# Design review: a minibinder against a Flavobacteriia putative response regulator

The target was a putative response regulator protein from Flavobacteriia.

Target sequence: MNNNLIKNACVIDDDKLYVSLVQMLITKNKIPVELLIFENGKLAFDYFQSELKKDNPKVPEVILLDLNMPVMDGWEFLEVIEPYMPAMNTKLNVVSSTINPAEVKKVKKLDFVHSFMTKPINKEAILTAFSKE

Starting binder sequence: SPLSPAEREQREQLHSAMRQLEVAHRELQEHLEEGDEDEGETREVARLFREFVALFREQFGGNEEFRRFLARFMAQ

Modelled complex:
Amino acid sequence: MNNNLIKNACVIDDDKLYVSLVQMLITKNKIPVELLIFENGKLAFDYFQSELKKDNPKVPEVILLDLNMPVMDGWEFLEVIEPYMPAMNTKLNVVSSTINPAEVKKVKKLDFVHSFMTKPINKEAILTAFSKE
Amino acid sequence: SPLSPAEREQREQLHSAMRQLEVAHRELQEHLEEGDEDEGETREVARLFREFVALFREQFGGNEEFRRFLARFMAQ
């Protein structure tokens, strides 16, 4: 189990309840992951842009991205991060509170997005998302 | 009278938060039922659950639907 799990993950979401739930799931299920948390896309993008200039960049293996955020929403983040994704070995997953067929279709057209999930995230979903495979 | 867009969004946010509380509560209950857990781990999981409830109360504490939901939920 531990050898099949990633070690570094990132949540980009302004929903404090969701972030608290993710932290609880990690703790309860003994997932050995370090979690970066950003309240909006701007903070996350600035981090990645700066980090990727370093000799040994600390880049997450998995991102859980919400689409609806203030300052820079998830769609804007997807647009600005796309050119950087080839330099990152990162599985970017979109997480949303609603199932909007038009949004799902738009996300699925993005070849650098690994998956689309709905909230609430549960034990099974987080273990799947944080698996190396 | 129908709900304004802002009122509808708040109600949807409340209902999404209720579903998240149900997941958080189930994780705590499963943790307590496992019987093999380190006391330190149990304390940390319980602390995180209490923080979740505190955030929930802070965000929705003035909402009557929330108060009725929480009262019913905590009685289970």
């Amino acid at each position: 189990m531990n050898n099949n799990l990633i070690k570094n993950a990132c949540v980009i979401d302004d929903d404090k309840l969701y972030v608290s739930l993710v932290q609880m799931l990690i703790t309860k299920n003994k997932i050995p992951v370090e979690l970066l948390i950003f309240e909006n896309g701007k903070l996350a993008f600035d981090y990645f842009q700066s980090e990727l200039k370093k000799d040994n960049p600390k880049v997450p293996e998995v991102i859980l991205l919400d689409l609806n955020m203030p300052v820079m929403d998830g769609w804007e983040f997807l647009e600005v991060i796309e050119p950087y994704m080839p330099a990152m070995n990162t599985k970017l997953n979109v997480v949303s509170s609603t199932i909007n067929p038009a949004e799902v279709k738009k996300v699925k057209k993005l070849d650098f997005v690994h998956s689309f999930m709905t909230k609430p995230i549960n034990k099974e979903a987080i273990l799947t998302a944080f698996s190396k495979e | 009278s129908p709900l304004s867009p802002a009122e509808r969004e708040q109600r949807e946010q409340l209902h999404s938060a209720m579903r998240q509380l149900e997941v958080a509560h189930r994780e705590l209950q499963e943790h307590l039922e496992e019987g093999d857990e380190d006391e330190g781990e149990t304390r940390e999981v319980a602390r995180l659950f209490r923080e979740f409830v505190a955030l929930f109360r802070e965000q929705f504490g003035g909402n009557e639907e929330f108060r009725r939901f929480l009262a019913r939920f905590m009685a289970q």

All structures and binding outcomes here were computed predictions, with no experimental measurement behind them.

## 1. Positions 16 and 41

With S to L at position 16 and E to Q at position 41, the binder was predicted to bind far more tightly than the starting design. On its first helix, S16 had only grazed target S97, whereas the larger, nonpolar L16 lay against target K119. Binder R19 also gained a hydrogen bond to that lysine's backbone.

On the second helix, E41 had formed a salt bridge with target K30. Q41 stayed against K30 and hydrogen-bonded to the backbone of target T27 and K28, plausibly because an amide can donate hydrogen bonds that a carboxylate cannot. Binder D36 took up a salt bridge with K30. Both edits were carried forward as the current lead, their separate contributions unknown.

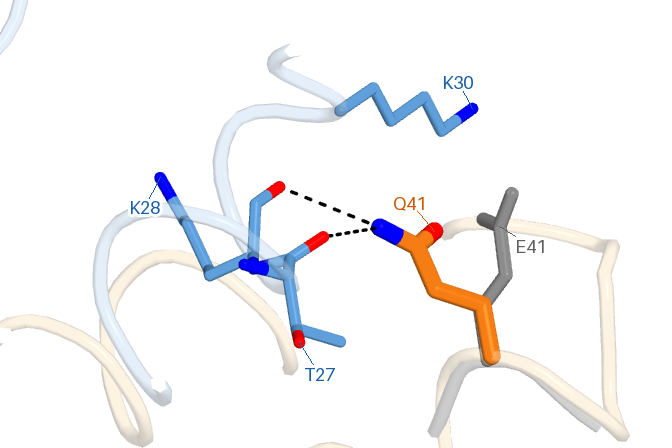
E to Q at position 41 is shown with the old side chain in gray, the new one in orange, and target T27, K28 and K30 in blue. These views use one predicted model apiece and draw its polar contacts as dashes; the discussion ignores those that don't recur across predictions.

## 2. Positions 45 and 52

If V to T at position 45 and F to R at position 52 were made, the prediction indicated, binding would be severely compromised. Binder F52 had covered target L17, S20 and L21; R52 kept L17 and paired with target D15. Binder residue 45 moved from target K28 to S20, L21 and M24, hydrogen-bonding to S20. The whole binder shifted and lost its hold on target K119, which may have outweighed the new polar contacts. The current lead stood.

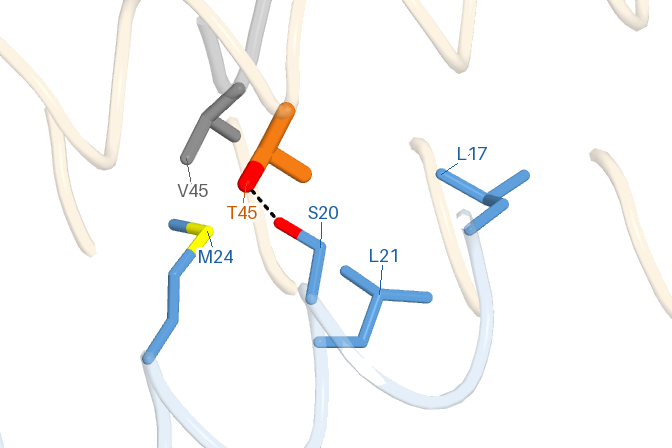
V to T at position 45 is shown near target L17, S20, L21 and M24, with the old binder laid onto the new pose.

## 3. Positions 9 and 55

For the mutant with E to Q at position 9 and L to I at position 55, predicted affinity stayed about level with the current lead. Binder residue 9 lost a marginal contact with target N68. I55 sat more firmly against target K16 and L17 than leucine had, and binder Q59 also settled against L17. The extra packing brought no evident benefit, and neither edit was kept.

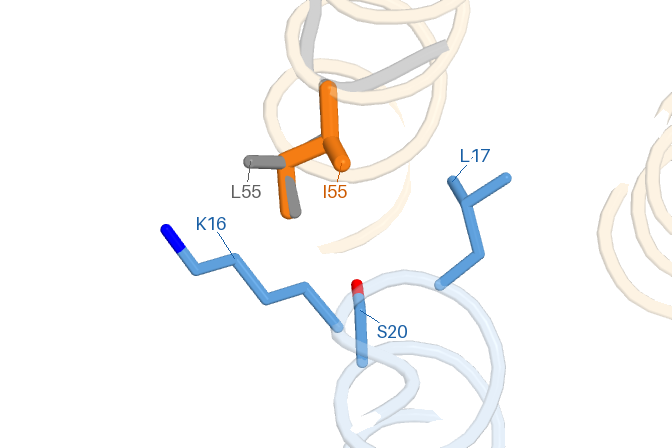
L to I at position 55 is shown beside target K16, L17 and S20.

## 4. Positions 16 and 28

After L to E at both positions 16 and 28, the modelled interface was far less stable, and the current lead was retained. Binder E16 still lay against target K119, and residue 28 still only brushed target M24. However, binder R19 lost its backbone hydrogen bond to K119, and binder D36 its salt bridge to target K30. Glutamate formed no salt bridge with K119, suggesting that this lysine served better as a nonpolar packing surface than as a charge partner.

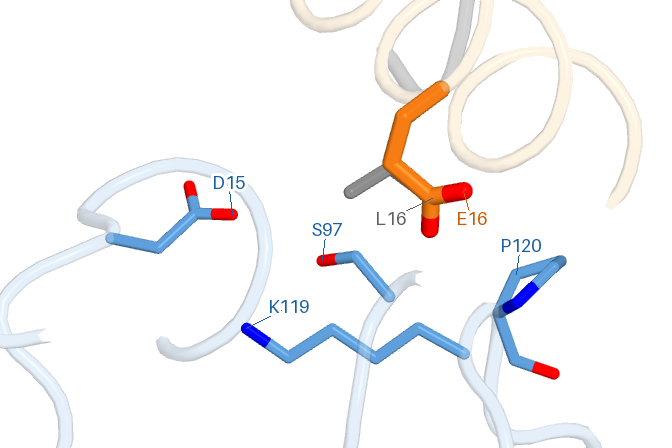
L to E at position 16 is shown among target D15, S97, K119 and P120.

## 5. Positions 34 and 45

In this binder, E to D at position 34 with V to N at position 45 reduced predicted binding. The shorter D34 lost the salt bridge to target K28, and polar N45 only skimmed the lysine that valine had rested against. Binder E27 and E30 lost their bridges to K28 too. New contacts with target M24 and K123 apparently did not make up for this loosening, and the edits were dropped.

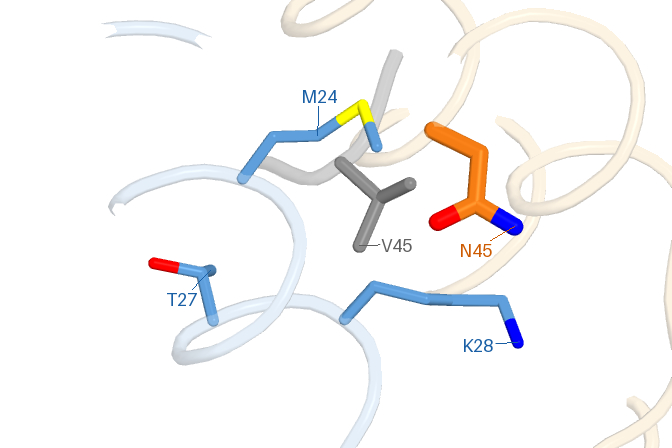
V to N at position 45 is shown with target M24, T27 and K28.

## 6. Positions 16 and 20

The prediction for L to N at position 16 with Q to L at position 20 was a large setback. Binder N16 left target K119 and only grazed S97, much as the original serine had. Binder L20 kept target Y18 and P120 but exchanged L21 for L17, while binder R19 came away from K119 and P120. A weaker grip on that target loop was a likely cause, and neither edit was retained.

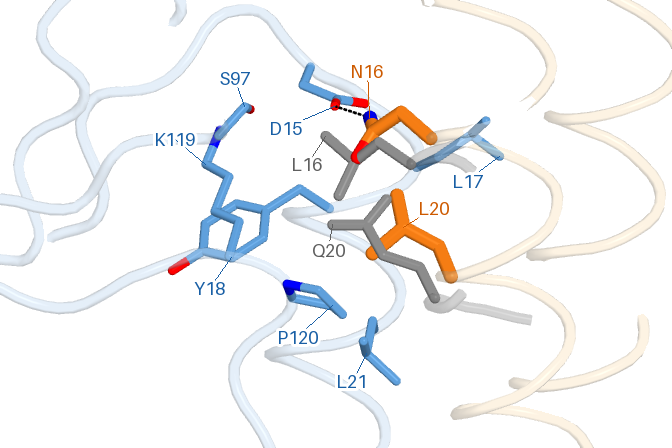
L to N at position 16 and Q to L at position 20 are shown with target L17, Y18, L21, S97, K119 and P120.

## 7. Positions 49 and 59

With F to D at position 49 and Q to I at position 59, the binder was predicted to bind far less tightly. In the current lead, which was kept, F49 rested on target M24 and Q59 lightly touched target L17. The mutant could not be placed reliably, so its contacts were unknown. Putting a carboxylate beside nonpolar methionine was one plausible cost.

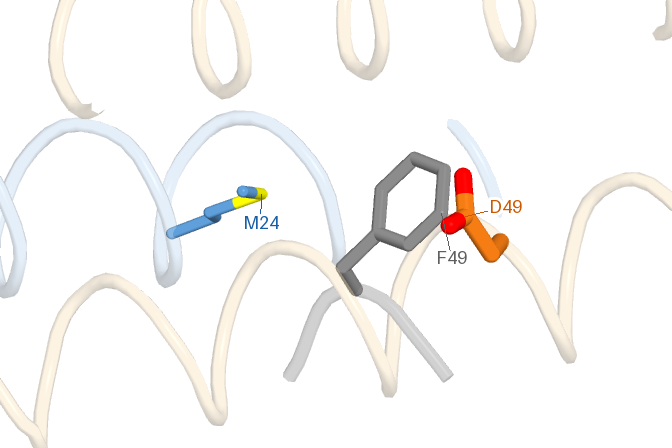
F to D at position 49 is shown beside target M24, with the mutant laid onto the earlier design's pose.

## 8. Positions 34 and 41

If E to I at position 34 and Q to K at position 41 were made, binding was expected to suffer greatly, so neither was adopted. No dependable bound arrangement emerged. The edits removed both an acid that had paired with target K28 and the amide that had bonded to the backbone of target T27 and K28. They also added positive charge near target K28 and K30, where repulsion seemed likely.

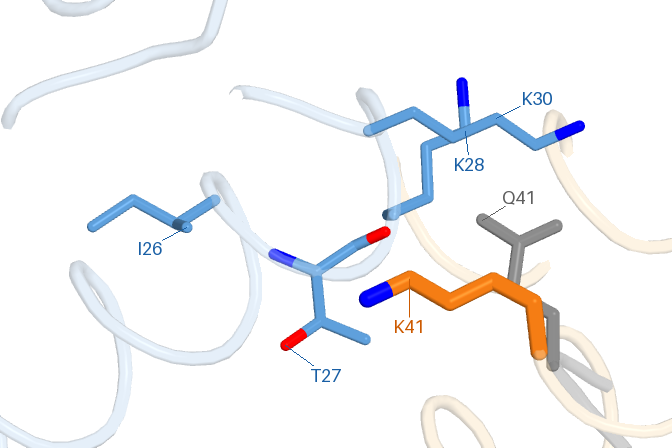
Q to K at position 41 is shown near target I26, T27, K28 and K30, with the mutant laid onto the earlier design's pose.

## 9. Positions 31 and 56

For the mutant with H to W at position 31 and F to Y at position 56, computed affinity sank far below the current lead. Binder W31 still met target K28, and Y56 still met target L17. Binder Q41 lost its hydrogen bond to the K28 backbone, although packing increased at target M24 and K16. These modest changes did not account well for so large a drop. The edits were set aside.

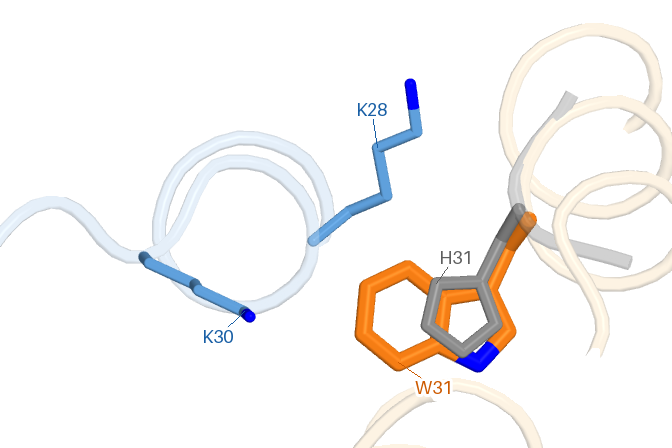
H to W at position 31 is shown beside target K28 and K30.

## 10. Positions 48 and 56

The interface after L to I at position 48 and F to Y at position 56 was predicted to be far less stable, and the current lead stood. The contacts gave no explanation: binder I48 kept target M24 and T27, and Y56 kept target L17. Because this mutant shared Y56 with the previous one, suspicion fell on the added hydroxyl, though that edit was not tested alone.

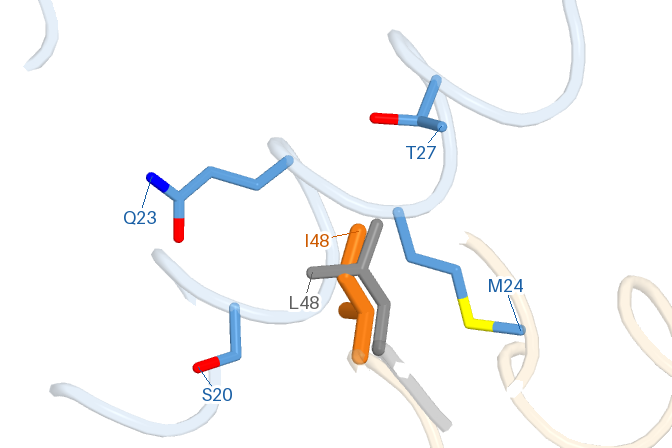
L to I at position 48 is shown with target S20, Q23, M24 and T27.

## 11. Positions 52 and 56

In this binder, F to Q at position 52 with F to A at position 56 boosted predicted binding. Q52 covered target L17, S20 and L21 as phenylalanine had, while the small A56 lost contact with L17.

Elsewhere, binder A24 and V45 closed onto target M24, and binder E27 onto target K28. In exchange, binder E34 lost its bridge to K28, L48 left target T27, and F49 left M24. Removing aromatic bulk may have let the helices settle more favorably, but neither edit could be credited separately. This mutant became the current lead.

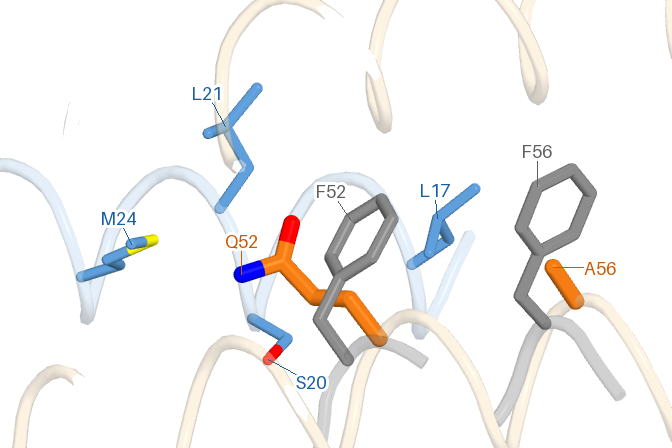
F to Q at position 52 and F to A at position 56 are shown with target L17, S20, L21 and M24.

## 12. Positions 45 and 52

The prediction for V to I at position 45 with Q to I at position 52 was a neutral change. Binder I52 met the same target residues as glutamine, suggesting that the amide was not essential. I45 kept target M24 and K28 but lost T27, and binder A24 parted from M24. Both sites seemed to tolerate isoleucine, but the edits were not carried forward.

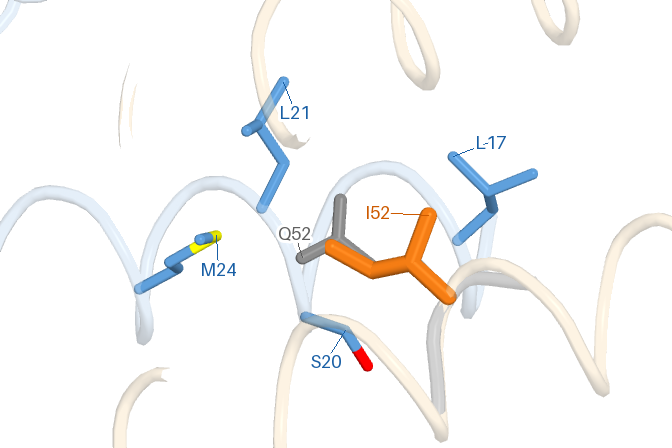
Q to I at position 52 is shown against target L17, S20, L21 and M24.

## 13. Positions 27 and 51

With E to L at position 27 and E to K at position 51, the modelled binder held the target far less tightly. Binder L27 lay against target M24 and L25 but could not keep glutamate's salt bridge to K28. K51 lost the hydrogen bond that E51 had made to target S20. The binder shifted, drawing its L16 and Q20 off target P120, so the acids may have helped hold it in register. The current lead was unchanged.

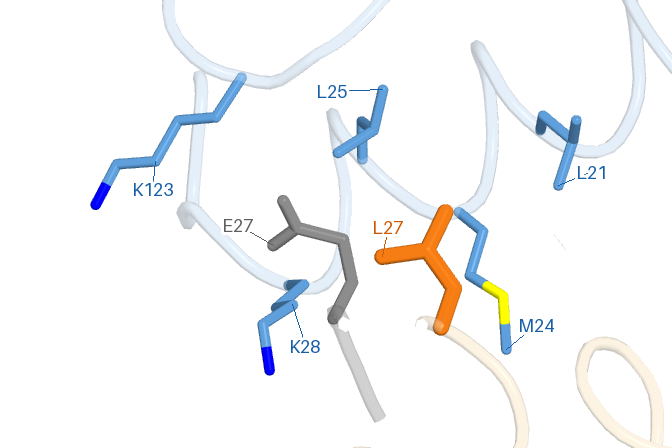
E to L at position 27 is shown among target L21, M24, L25, K28 and K123.

## 14. Positions 12 and 27

If E to Q at position 12 and E to D at position 27 were made, binding was expected to weaken, and neither was kept. Binder residue 12 gained only a glancing contact with target T98. D27 retained target L25 but lost both packing and the salt bridge at K28; binder E30 lost its bridge too, although E34 regained one. Since aspartate preserved the charge, side-chain reach probably mattered at position 27.

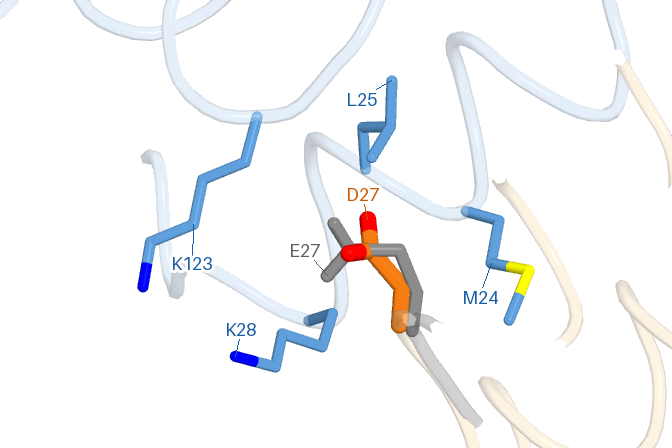
E to D at position 27 is shown with target M24, L25, K28 and K123.

## 15. Positions 16 and 45

For the mutant with L to D at position 16 and V to E at position 45, predicted affinity fell far below the current lead. Binder D16 traded leucine's packing against target K119 and P120 for a hydrogen bond to S97. E45 kept target K28, without forming a salt bridge, and lost M24 and T27. Binder Q52 replaced E51 in bonding to target S20. The new hydrogen bonds seemed a poor exchange for nonpolar packing, and both edits were discarded.

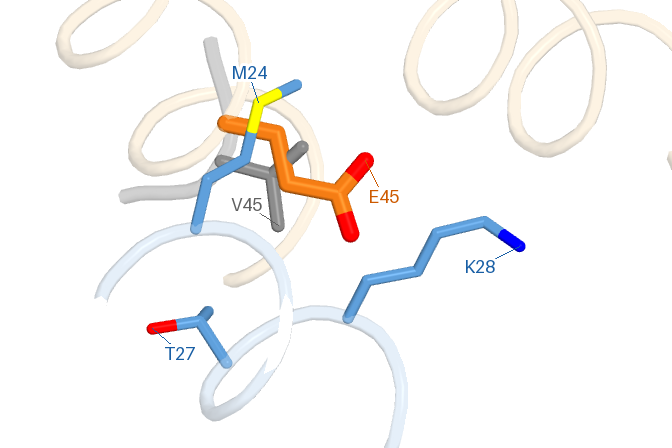
V to E at position 45 is shown beside target M24, T27 and K28.

## 16. Positions 12 and 55

After E to T at position 12 and L to Y at position 55, the computed interface was about as stable as before. Binder residue 12 had no lasting target contact in either form. Y55 extended leucine's contact with target K16 to L17 and S20, but binder Q52 lost L17, and binder E27 its packing against target K28. Gains and losses may have cancelled, and the current lead remained.

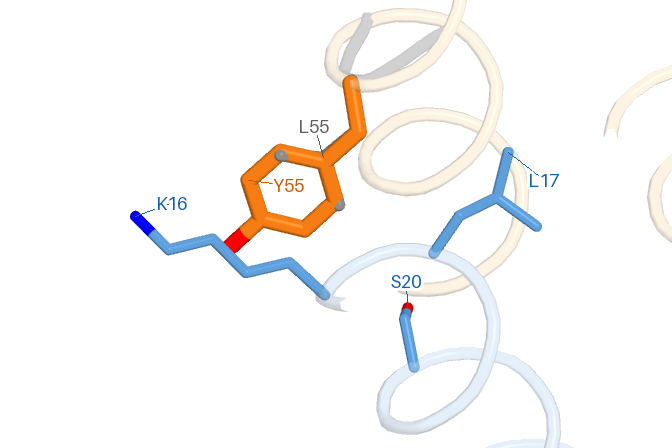
L to Y at position 55 is shown with target K16, L17 and S20.

## 17. Positions 41 and 51

In this binder, Q to V at position 41 with E to R at position 51 sharply reduced predicted binding. The mutant's placement was too uncertain to assign contacts. Valine's side chain could not have reproduced glutamine's hydrogen bonds to the backbone of target T27 and K28, and arginine replaced the acceptor that had engaged target S20. Either loss could have contributed, and neither edit was taken up.

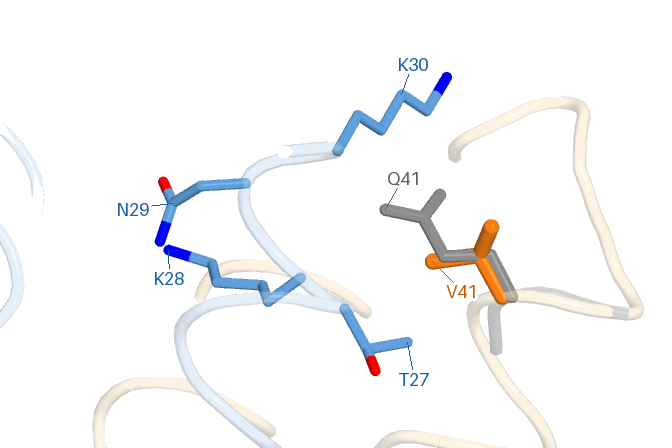
Q to V at position 41 is shown near target T27, K28, N29 and K30, with the mutant laid onto the earlier design's pose.

## 18. Positions 48 and 52

In sum, L to S at position 48 with Q to Y at position 52 was predicted to be neutral. The smaller S48 kept target M24 but lost Q23, while Y52 kept target L17 and L21 but lost S20. Binder F49 regained M24, and binder A56 and F60 reached L17. This perhaps offset losses elsewhere, including the hydrogen bond from binder E51 to S20. The current lead was retained.

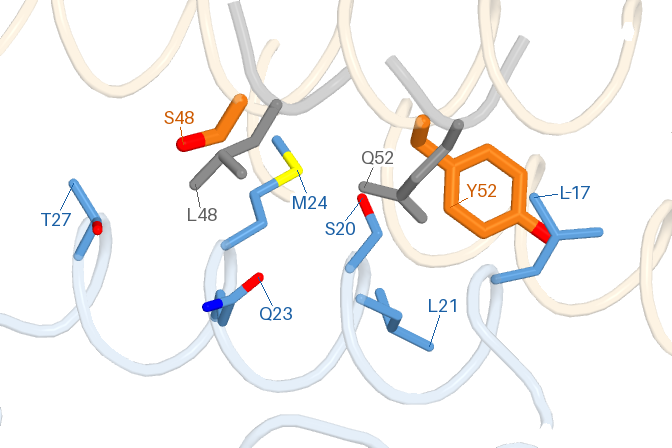
L to S at position 48 and Q to Y at position 52 are shown with target L17, S20, L21, Q23, M24 and T27.

## 19. Positions 17 and 44

With A to L at position 17 and E to I at position 44, the binder was expected to bind far less tightly, and the edits were rejected. Binder A17 had just reached target L17, and E44 had rested against target T27. Crowding by the added leucine was conceivable, but without a trustworthy model of the complex the cause stayed unresolved.

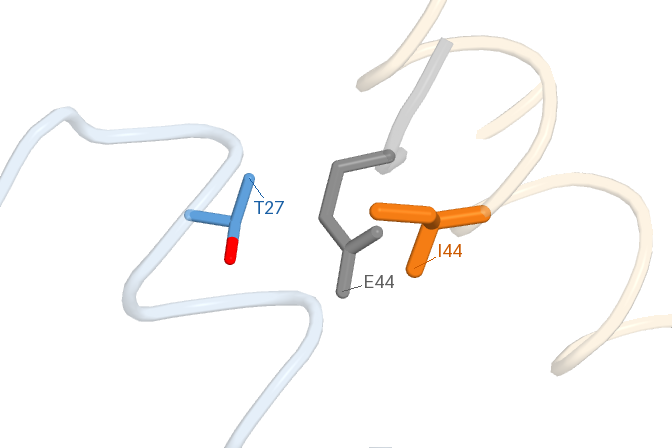
E to I at position 44 is shown beside target T27, with the mutant laid onto the earlier design's pose.

## The design and its interface

The best design overall was mutant 11, with a confidently modelled interface and far better predicted binding than the start. It carried S to L at position 16, E to Q at position 41, F to Q at position 52 and F to A at position 56.

Final binder sequence: SPLSPAEREQREQLHLAMRQLEVAHRELQEHLEEGDEDEGQTREVARLFREQVALAREQFGGNEEFRRFLARFMAQ

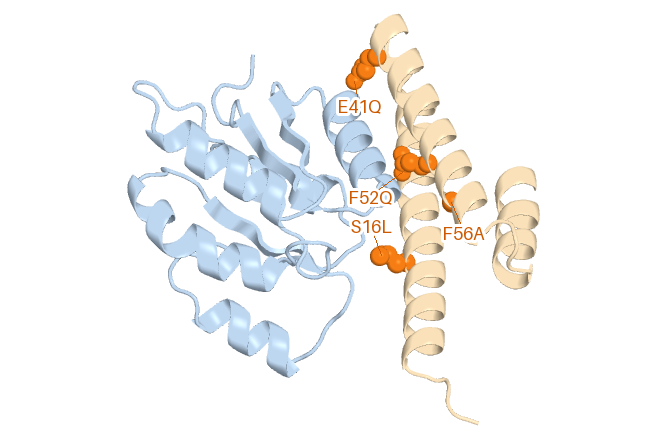
The whole final complex is shown with the target in pale blue, the binder in pale orange, and side chains that differ from the start as orange spheres.

Every mutant paired its edits, so preferences at single positions remained inferences. On the binder's first helix, the predictions favored nonpolar leucine at position 16 against target K119 and P120. Binder R19, Q20 and V23 joined it around P120, and binder A24 met target M24. Farther along, glutamate at position 27 supplied both charge and reach toward target K28, supported by binder E30 and H31.

On the second helix, the predictions favored glutamine at position 41 to bond with the backbone of target T27 and K28, and valine or isoleucine at position 45 against M24 and K28. Binder E44 rested on target T27, L48 on Q23 and M24, and E51 bonded to S20, although mutant 18 lost several of these contacts without a net cost. Position 52 accepted glutamine, isoleucine or tyrosine over target L17 and L21 when position 56 was alanine. Position 55 tolerated leucine, isoleucine or tyrosine.

The predictions disfavored mutants with polar or acidic residues at positions 16 and 45, a shorter or uncharged residue at 27, lysine or valine at 41, aspartate at 49, positive charge at 51 or 52, or tyrosine at 56, as well as leucine at 17 paired with isoleucine at 44. Overall, they favored nonpolar packing along target K119 and K28, with long acidic side chains placed to reach the charged tip of K28.